Mutating a minibinder against a bacterial thioesterase

The target is a bacterial thioesterase, or possibly one domain of it.

Target sequence: MTLSEEQREQIKTHAGRAFPFVERCGVETLEVDRGYCRMRMPLAPNHNHVGTMYAGALYTLAELPGGVIYMTSFDTSRFYPIVKDMQIRFRRPATTDIEVEVRISEEEVQRVQAEAEANGKCDFAWDTELKNSHGEVVATTRNLYQLRRIGQ

The starting binder is a 63-residue minibinder with three helices: SKEFARKVEEVKKRIADNKDLSYDAGEKIVKDFFKENPELNDDQKTQLGKLQYWAFQLQLERQ

This is the structural model for those sequences.
Amino acid sequence: MTLSEEQREQIKTHAGRAFPFVERCGVETLEVDRGYCRMRMPLAPNHNHVGTMYAGALYTLAELPGGVIYMTSFDTSRFYPIVKDMQIRFRRPATTDIEVEVRISEEEVQRVQAEAEANGKCDFAWDTELKNSHGEVVATTRNLYQLRRIGQ
Amino acid sequence: SKEFARKVEEVKKRIADNKDLSYDAGEKIVKDFFKENPELNDDQKTQLGKLQYWAFQLQLERQ
Repeated sequence: MTLSEEQREQIKTHAGRAFPFVERCGVETLEVDRGYCRMRMPLAPNHNHVGTMYAGALYTLAELPGGVIYMTSFDTSRFYPIVKDMQIRFRRPATTDIEVEVRISEEEVQRVQAEAEANGKCDFAWDTELKNSHGEVVATTRNLYQLRRIGQ
Repeated sequence: SKEFARKVEEVKKRIADNKDLSYDAGEKIVKDFFKENPELNDDQKTQLGKLQYWAFQLQLERQ
């Protein structure tokens, strides 16, 4: 089900102010929908002493879509997520603003919720590619989450 | 536990009954609930804290 333009703007505003570190980074939420999130980490406030993007900022950019996808795509009255594991590989120096794009299919959302309802929990995962302004991959991640039933 | 399940339902009721369904209003409800229930452990607080997302989702649904 597609979110309205007003709903998308409210989600984007919330995501950029989720907590003080995210706000200080200046992360931009470019697009959100059910099963979809695209974000950008600006280079300028987040460079290291040599002018490339701080590795922690890249990690943050790769992780933030998890909370957005949870909010847009899962039943938050019944389930909550945890981050079980996250692996990042740095492929190329990050010398521009960096973007991430995450999708999860409706089939996968329903599978994960059905399993979490039946068994109390279900793992789910995705990979990300962090891309510079030229479309080149500067880092890749593997994000492992677990959806859990609330009230156990 | 049955006691914790009741607490989850109490927080949900407070959120759903509140005139202000914003995320910030949900956060306040949850934080006040923590003060009222100092026996809650970290896992329980984590679960209840996630209901702030439900408050926001509910706000979106009622627009």

The site on the target includes helical residues Q7, Q10, I11, H14, Y70 and M71, strand residues Y80 and P81, and loop residues L3, F74 to S77 and I150 to Q152. All structures and binding effects here are computed estimates, untested by experiment. Each design mutates the working design, meaning the best binder so far, and is compared with it.

1. Problem: Is F to V at position 56 predicted to make the binder stickier? Solution: No, far less sticky. The binder's F56, in helix 3, lies against the target's Q10, I11, H14 and M71. With valine, the model finds no reliable bound arrangement. This short, branched side chain probably cannot cover the patch that a ring does.

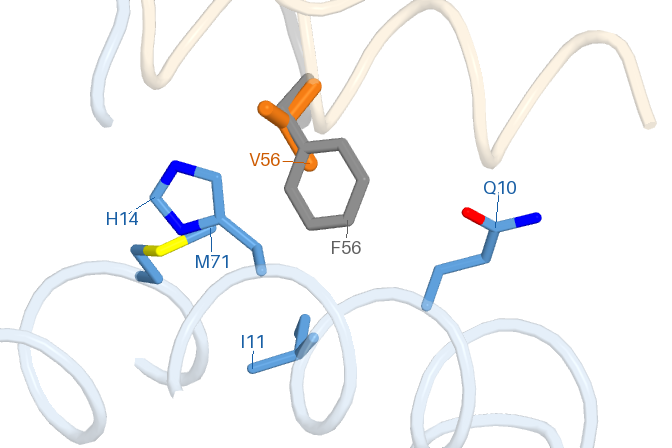
F to V at position 56 beside target Q10, I11, H14 and M71, with the old side chain gray, the new one orange and target residues blue. Throughout, dashed lines are the polar contacts of just the one model drawn; only those that persist from model to model count as bonds in the text.

2. Problem: What happens to predicted affinity when V to P is introduced at position 8? Solution: It falls sharply. V8 in helix 1 makes a nonpolar contact with the target's I150, and the mutant cannot be placed with confidence. Proline lacks the backbone NH needed for helical hydrogen bonding, so it may distort the helix.

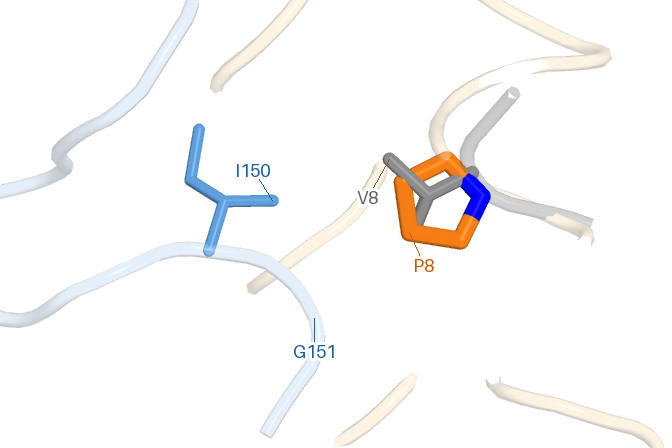
V to P at position 8, overlaid on the earlier pose, near target I150 and G151.

3. Problem: Assume D to A at position 43 and L to N at position 51. Is binding predicted to drop? Solution: Yes, steeply. Both positions are in helix 3, where D43 grazes the target's Y80 and L51 only brushes its T76, S77 and I150. No dependable complex emerges. Such faint contacts do not explain the loss, and neither mutation can be singled out.

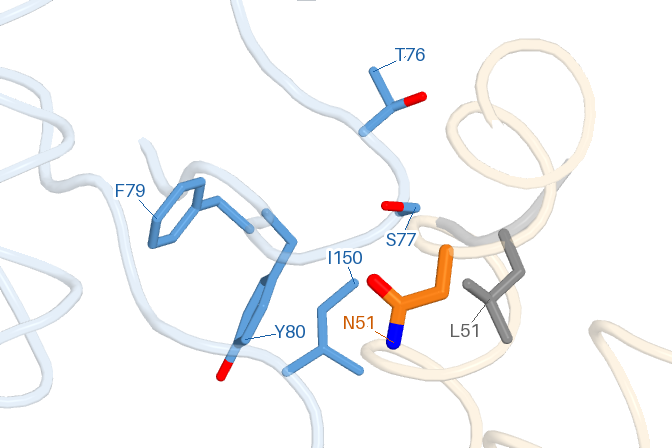
L to N at position 51, overlaid on the earlier pose, near target T76, S77, F79, Y80 and I150.

4. Problem: What is the computed binding verdict on Y to A at position 23 with L to F at position 60? Solution: Unfavorable, with much weaker binding predicted. Y23 in helix 2 rests on the target's H14. L60 in helix 3 meets the target's Q10 and I11, and its backbone hydrogen-bonds to Q7. The mutant's placement is uncertain. Losing one ring could leave a gap, adding the other could cause crowding, or both.

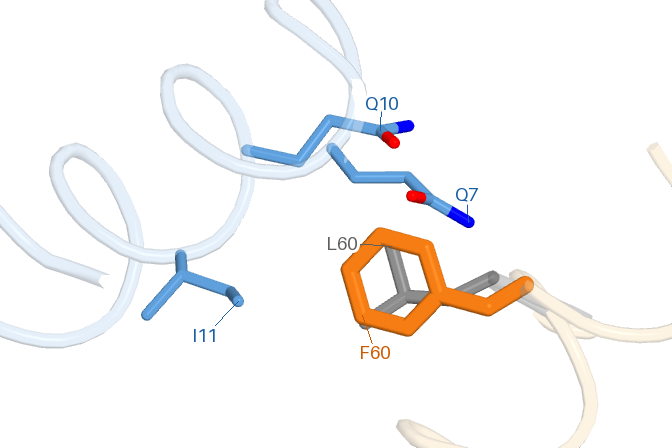
L to F at position 60, overlaid on the earlier pose, near target Q7, Q10 and I11.

5. Problem: Might Q to Y at position 63 be expected to make the binder bind more poorly? Solution: Yes, far poorer binding is expected. Q63, the binder's last residue, hydrogen-bonds to the target's Q10. With tyrosine there is no trustworthy model of the complex, so the cause is unclear, though the bulky ring may be hard to accommodate.

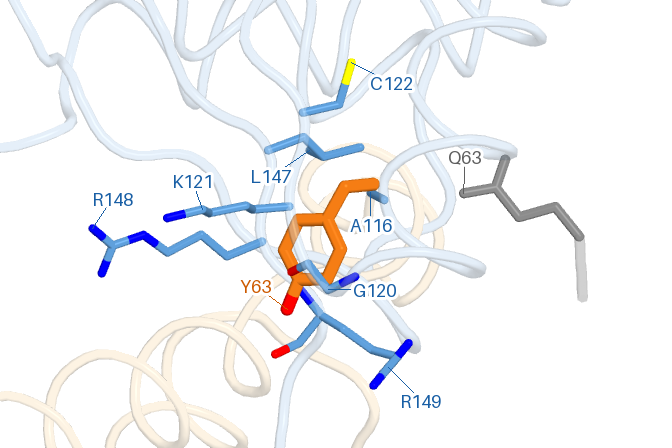
Q to Y at position 63, overlaid on the earlier pose, with target A116, G120 to C122 and L147 to R149.

6. Problem: Predicted verdict on K to T at position 12? Solution: Strongly detrimental. From helix 1, K12 lies along the target's S77 and hydrogen-bonds to its backbone. The mutant has no convincing bound position. Threonine is probably too short to reach that loop, and it is less comfortable in a helix.

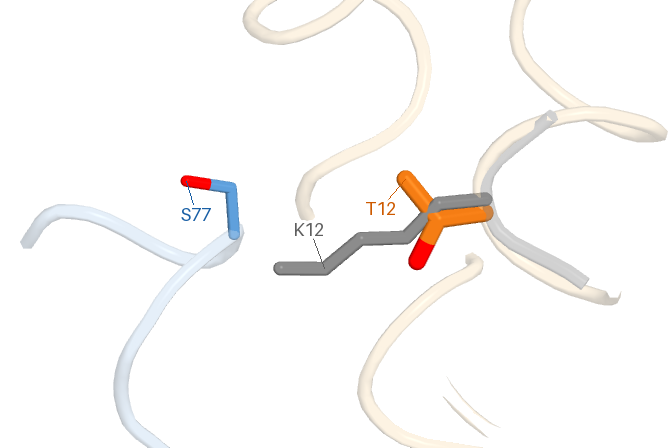
K to T at position 12, overlaid on the earlier pose, near target S77.

7. Problem: Do F to W at position 56 and Q to L at position 63 make the binder stickier in the model? Solution: No, about equally sticky, so neither is kept. W56 retains the target's I11, H14 and M71 but loses Q10. L63 trades a hydrogen bond to Q10 for packing against the target's E6, Q7 and Q10. A large ring seems acceptable at 56, and that bond seems dispensable, though the two effects could offset each other.

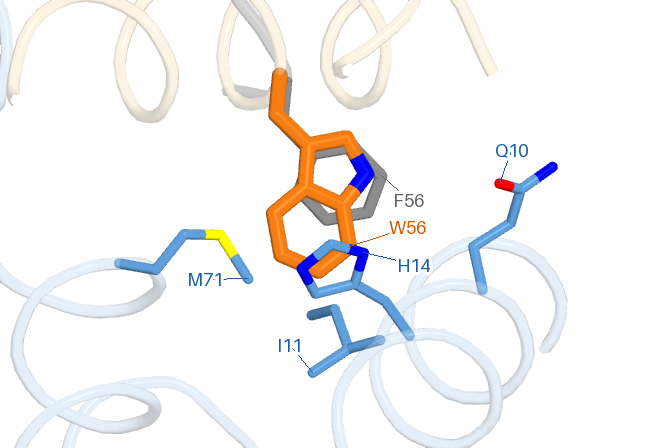
F to W at position 56 beside target Q10, I11, H14 and M71.

8. Problem: What happens to modelled affinity with L to P at position 60? Solution: It falls a long way. L60 meets the target's Q7, Q10 and I11, while the proline mutant yields no credible complex. Proline likely disturbs the end of helix 3 while also removing leucine's reach.

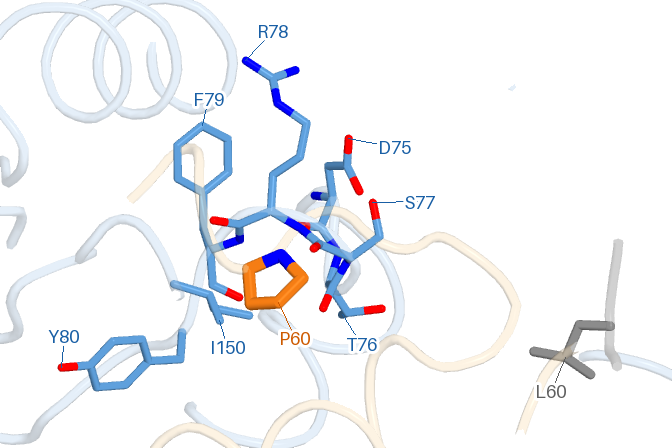
L to P at position 60, overlaid on the earlier pose, with target D75 to Y80 and I150.

9. Problem: Assume Y to H at position 23 and Q to Y at position 59. Is binding predicted to drop? Solution: Yes, heavily. Y23 leans on the target's H14, while Q59 in helix 3 has no consistent contact with the target. The model cannot dock the mutant reliably. A smaller, more polar ring at 23 may pack poorly, but the added bulk at 59 could equally be responsible.

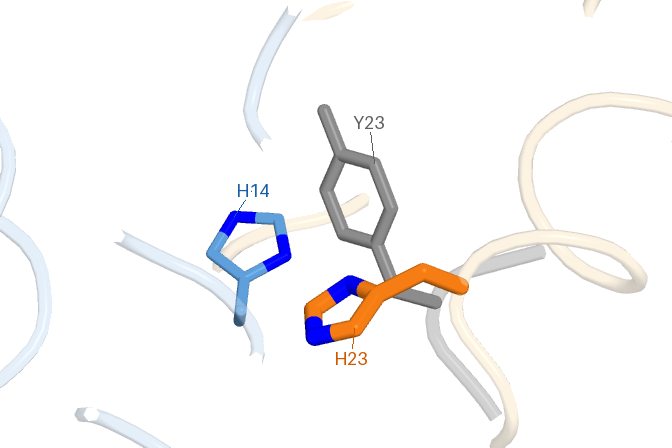
Y to H at position 23, overlaid on the earlier pose, near target H14.

10. Problem: What is the binding verdict on K to R at position 50? Solution: Indifferent, with no real change predicted, and the mutation is not kept. In helix 3, arginine lies against the target's Y80 just as lysine does. Both are long and positively charged, so the target presumably meets much the same surface.

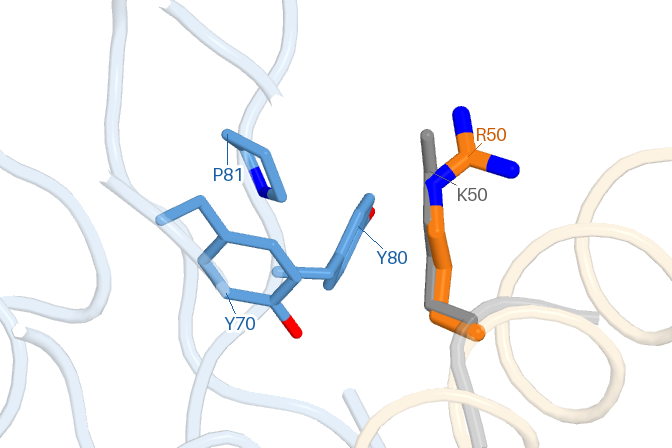
K to R at position 50 beside target Y70, Y80 and P81.

11. Problem: Might S to W at position 1 be expected to make the binder bind more poorly? Solution: Yes, much poorer binding is expected. S1, at the binder's tip, only skims the target's Q152, and the tryptophan mutant has no well-defined bound arrangement. That light contact does not account for so large an effect.

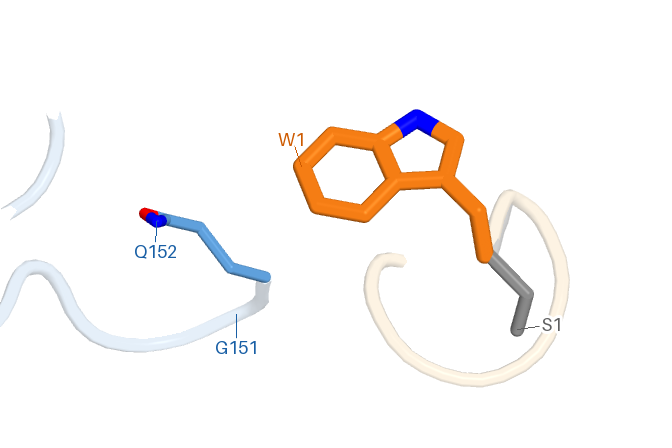
S to W at position 1, overlaid on the earlier pose, near target G151 and Q152.

12. Problem: Predicted verdict on K to F at position 50? Solution: Strongly beneficial, and F50 enters the working design. Lysine meets only the target's Y80, whereas phenylalanine also reaches its Y70 and P81. Tyrosine and proline rings offer good surfaces for aromatic packing, which plausibly explains why a flat, nonpolar side chain outdoes both lysine and arginine here.

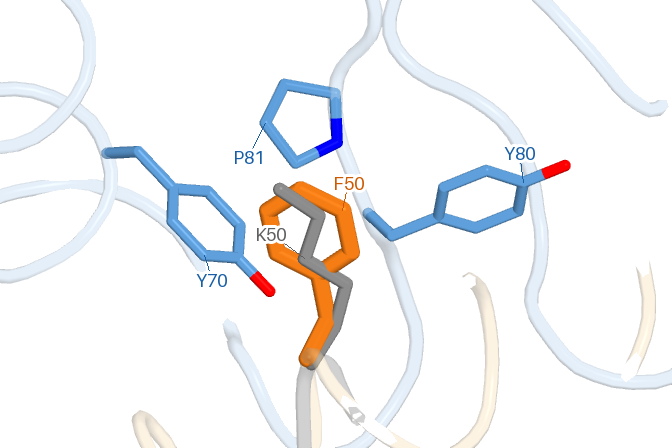
K to F at position 50 beside target Y70, Y80 and P81.

13. Problem: Is A to D at position 5 predicted to make the binder stickier? Solution: No, about equally sticky, so alanine stays. A5 in helix 1 hardly meets the target's G151, while D5 hydrogen-bonds to the backbone of its Q152. Such a bond may merely replace one that aspartate would otherwise make with water.

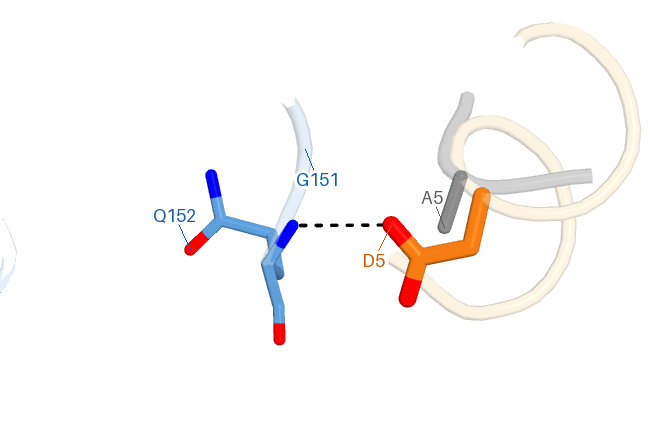
A to D at position 5 beside target G151 and Q152.

14. Problem: What happens to predicted affinity with A to L at position 5 and Y to F at position 23? Solution: It rises, and both mutations join the working design. L5 settles against the target's G151. F23 keeps the target's H14 and adds Q10, I11 and M71, a partly nonpolar patch that may suit a ring without a hydroxyl. Other binder residues adjust: L51 gains the target's S77 and I150, Y53 exchanges Y70 for H14, W54 stops packing against T76, and F56 leaves H14. Better nonpolar packing is a likely cause, but the credit belongs to the pair.

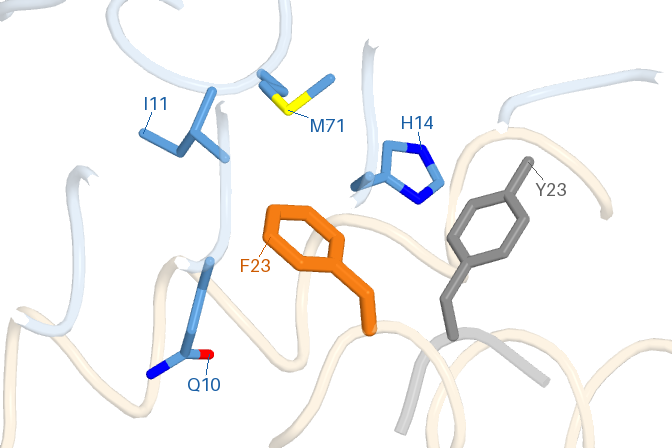
Y to F at position 23 beside target Q10, I11, H14 and M71.

15. Problem: Assume F to Y at position 4. Is binding predicted to drop? Solution: Yes, it is predicted to drop, and phenylalanine stays. Either ring in helix 1 rests on the target's G151, and the mutant even gains a hydrogen bond from binder Q47 to the backbone of target Q152. The contacts do not explain the decline, although the added hydroxyl may be poorly accommodated.

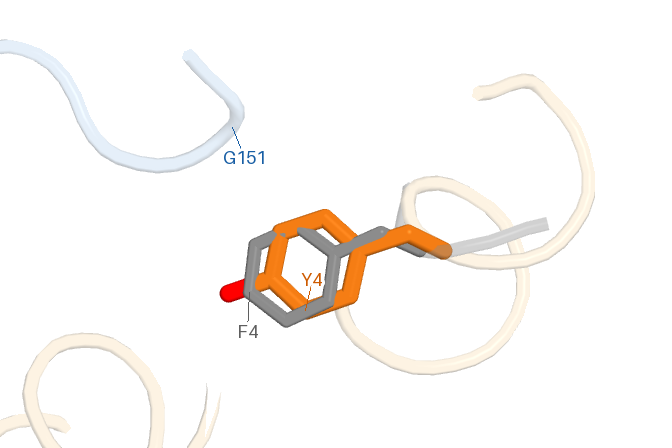
F to Y at position 4 beside target G151.

16. Problem: What is the binding verdict on W to Y at position 54? Solution: Favorable, with stronger binding predicted, and Y54 joins the working design. This helix 3 residue keeps its backbone hydrogen bond to the target's T76 and its packing against S77. The differences lie nearby. Binder Q57 gives up a bond to the backbone of target M71 and now packs against and hydrogen-bonds to D75, while binder L51 and F56 lose the target's S77 and Q10, respectively. The smaller ring may let helix 3 sit better against this polar loop.

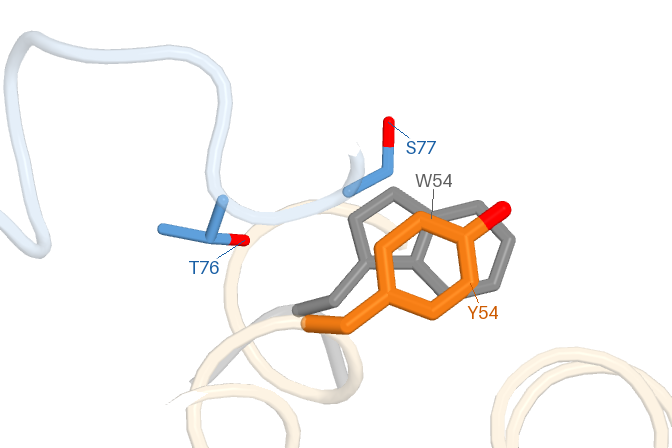
W to Y at position 54 beside target T76 and S77.

17. Problem: Might Y to V at position 53 be expected to make the binder bind more poorly? Solution: Yes, poorer binding is expected, so tyrosine stays. From helix 3, Y53 hydrogen-bonds to the target's H14 and lies against H14, M71 and T76. Valine keeps M71 and T76 and picks up Y70, but loses H14. Binder F23 also loses the target's Q10, I11 and M71, which new contacts from Y54 and F56 apparently cannot offset. Tyrosine's reach may help hold this whole cluster in place.

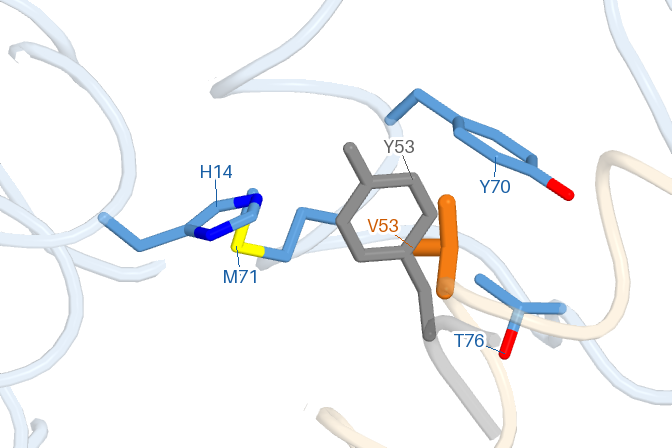
Y to V at position 53 beside target H14, Y70, M71 and T76.

18. Problem: Predicted verdict on Q to L at position 47? Solution: Strongly detrimental. Q47 in helix 3 rests on the target's Y80 and hydrogen-bonds to the backbone of its G151. Leucine preserves the packing but has no polar group to make the bond. That link probably anchors the target's terminal loop against the binder.

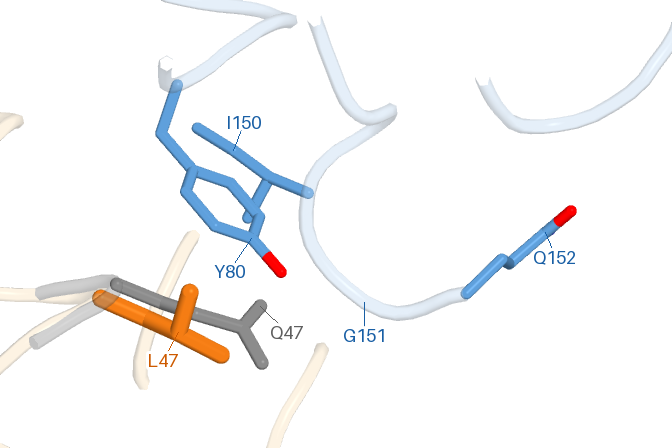
Q to L at position 47 beside target Y80 and I150 to Q152.

19. Problem: Do Q to L at position 47 and Q to L at position 59 make the binder stickier in the model? Solution: No, far less sticky, so neither is kept. L47 again lacks the bond to target G151. Q59, which in the working design now hydrogen-bonds to the target's Q10, becomes a leucine that just grazes Q7 and Q10. Binder L51 also loses the target's I150, and Y54 loses its backbone bond to T76. Since L47 alone causes a large predicted loss, the effect of L59 is unclear, beyond offering no rescue.

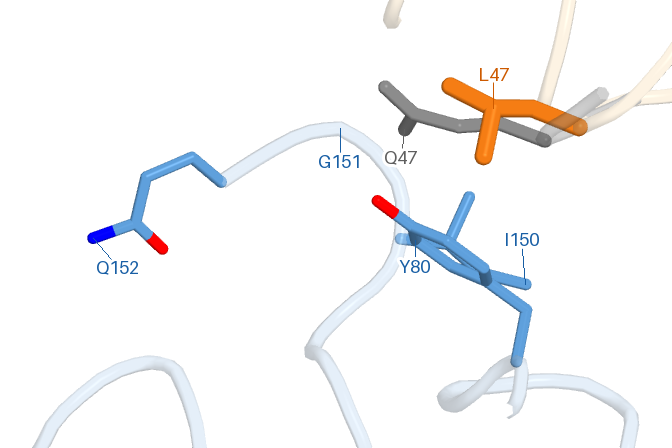
Q to L at position 47, in the double mutant, beside target Y80 and I150 to Q152.

The best design overall is design 16, which carries L5, F23, F50 and Y54. It is predicted to bind far better than the starting binder, and its interface is modelled with confidence.

Final sequence: SKEFLRKVEEVKKRIADNKDLSFDAGEKIVKDFFKENPELNDDQKTQLGFLQYYAFQLQLERQ

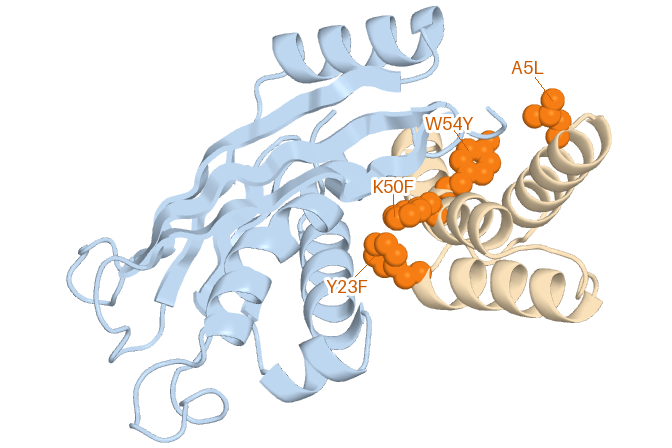
The final complex, with the target pale blue, the binder pale orange and the side chains that differ from the start as orange spheres.

For this target, the predictions favor a binder whose helix 3 presents aromatic side chains: F50 against the target's Y70, Y80 and P81, Y53 against H14, M71 and T76, Y54 against S77, and a large ring at 56 against I11. F23 in helix 2 adds cover over the target's Q10, I11, H14 and M71, though its benefit appears only together with L5. Nonpolar F4, L5, V8 and L51 meet the target's I150 and G151, and L60 meets its L3 and Q7.

The predictions also favor particular polar links: binder Q47 to the backbone of target G151, and a long K12 to the backbone of S77. Q57 bonds to the target's D75 and T76 in the best design, but is never itself mutated. An extra hydrogen bond is no guarantee of a gain, as D5 and Y4 show.

The predictions argue against proline at binder positions 8 and 60, shrinking the rings at 53 and 56 to valine, shortening K12 to threonine, replacing the amide at 47 with leucine, adding a hydroxyl at 4, and placing tryptophan at 1 or tyrosine at 63.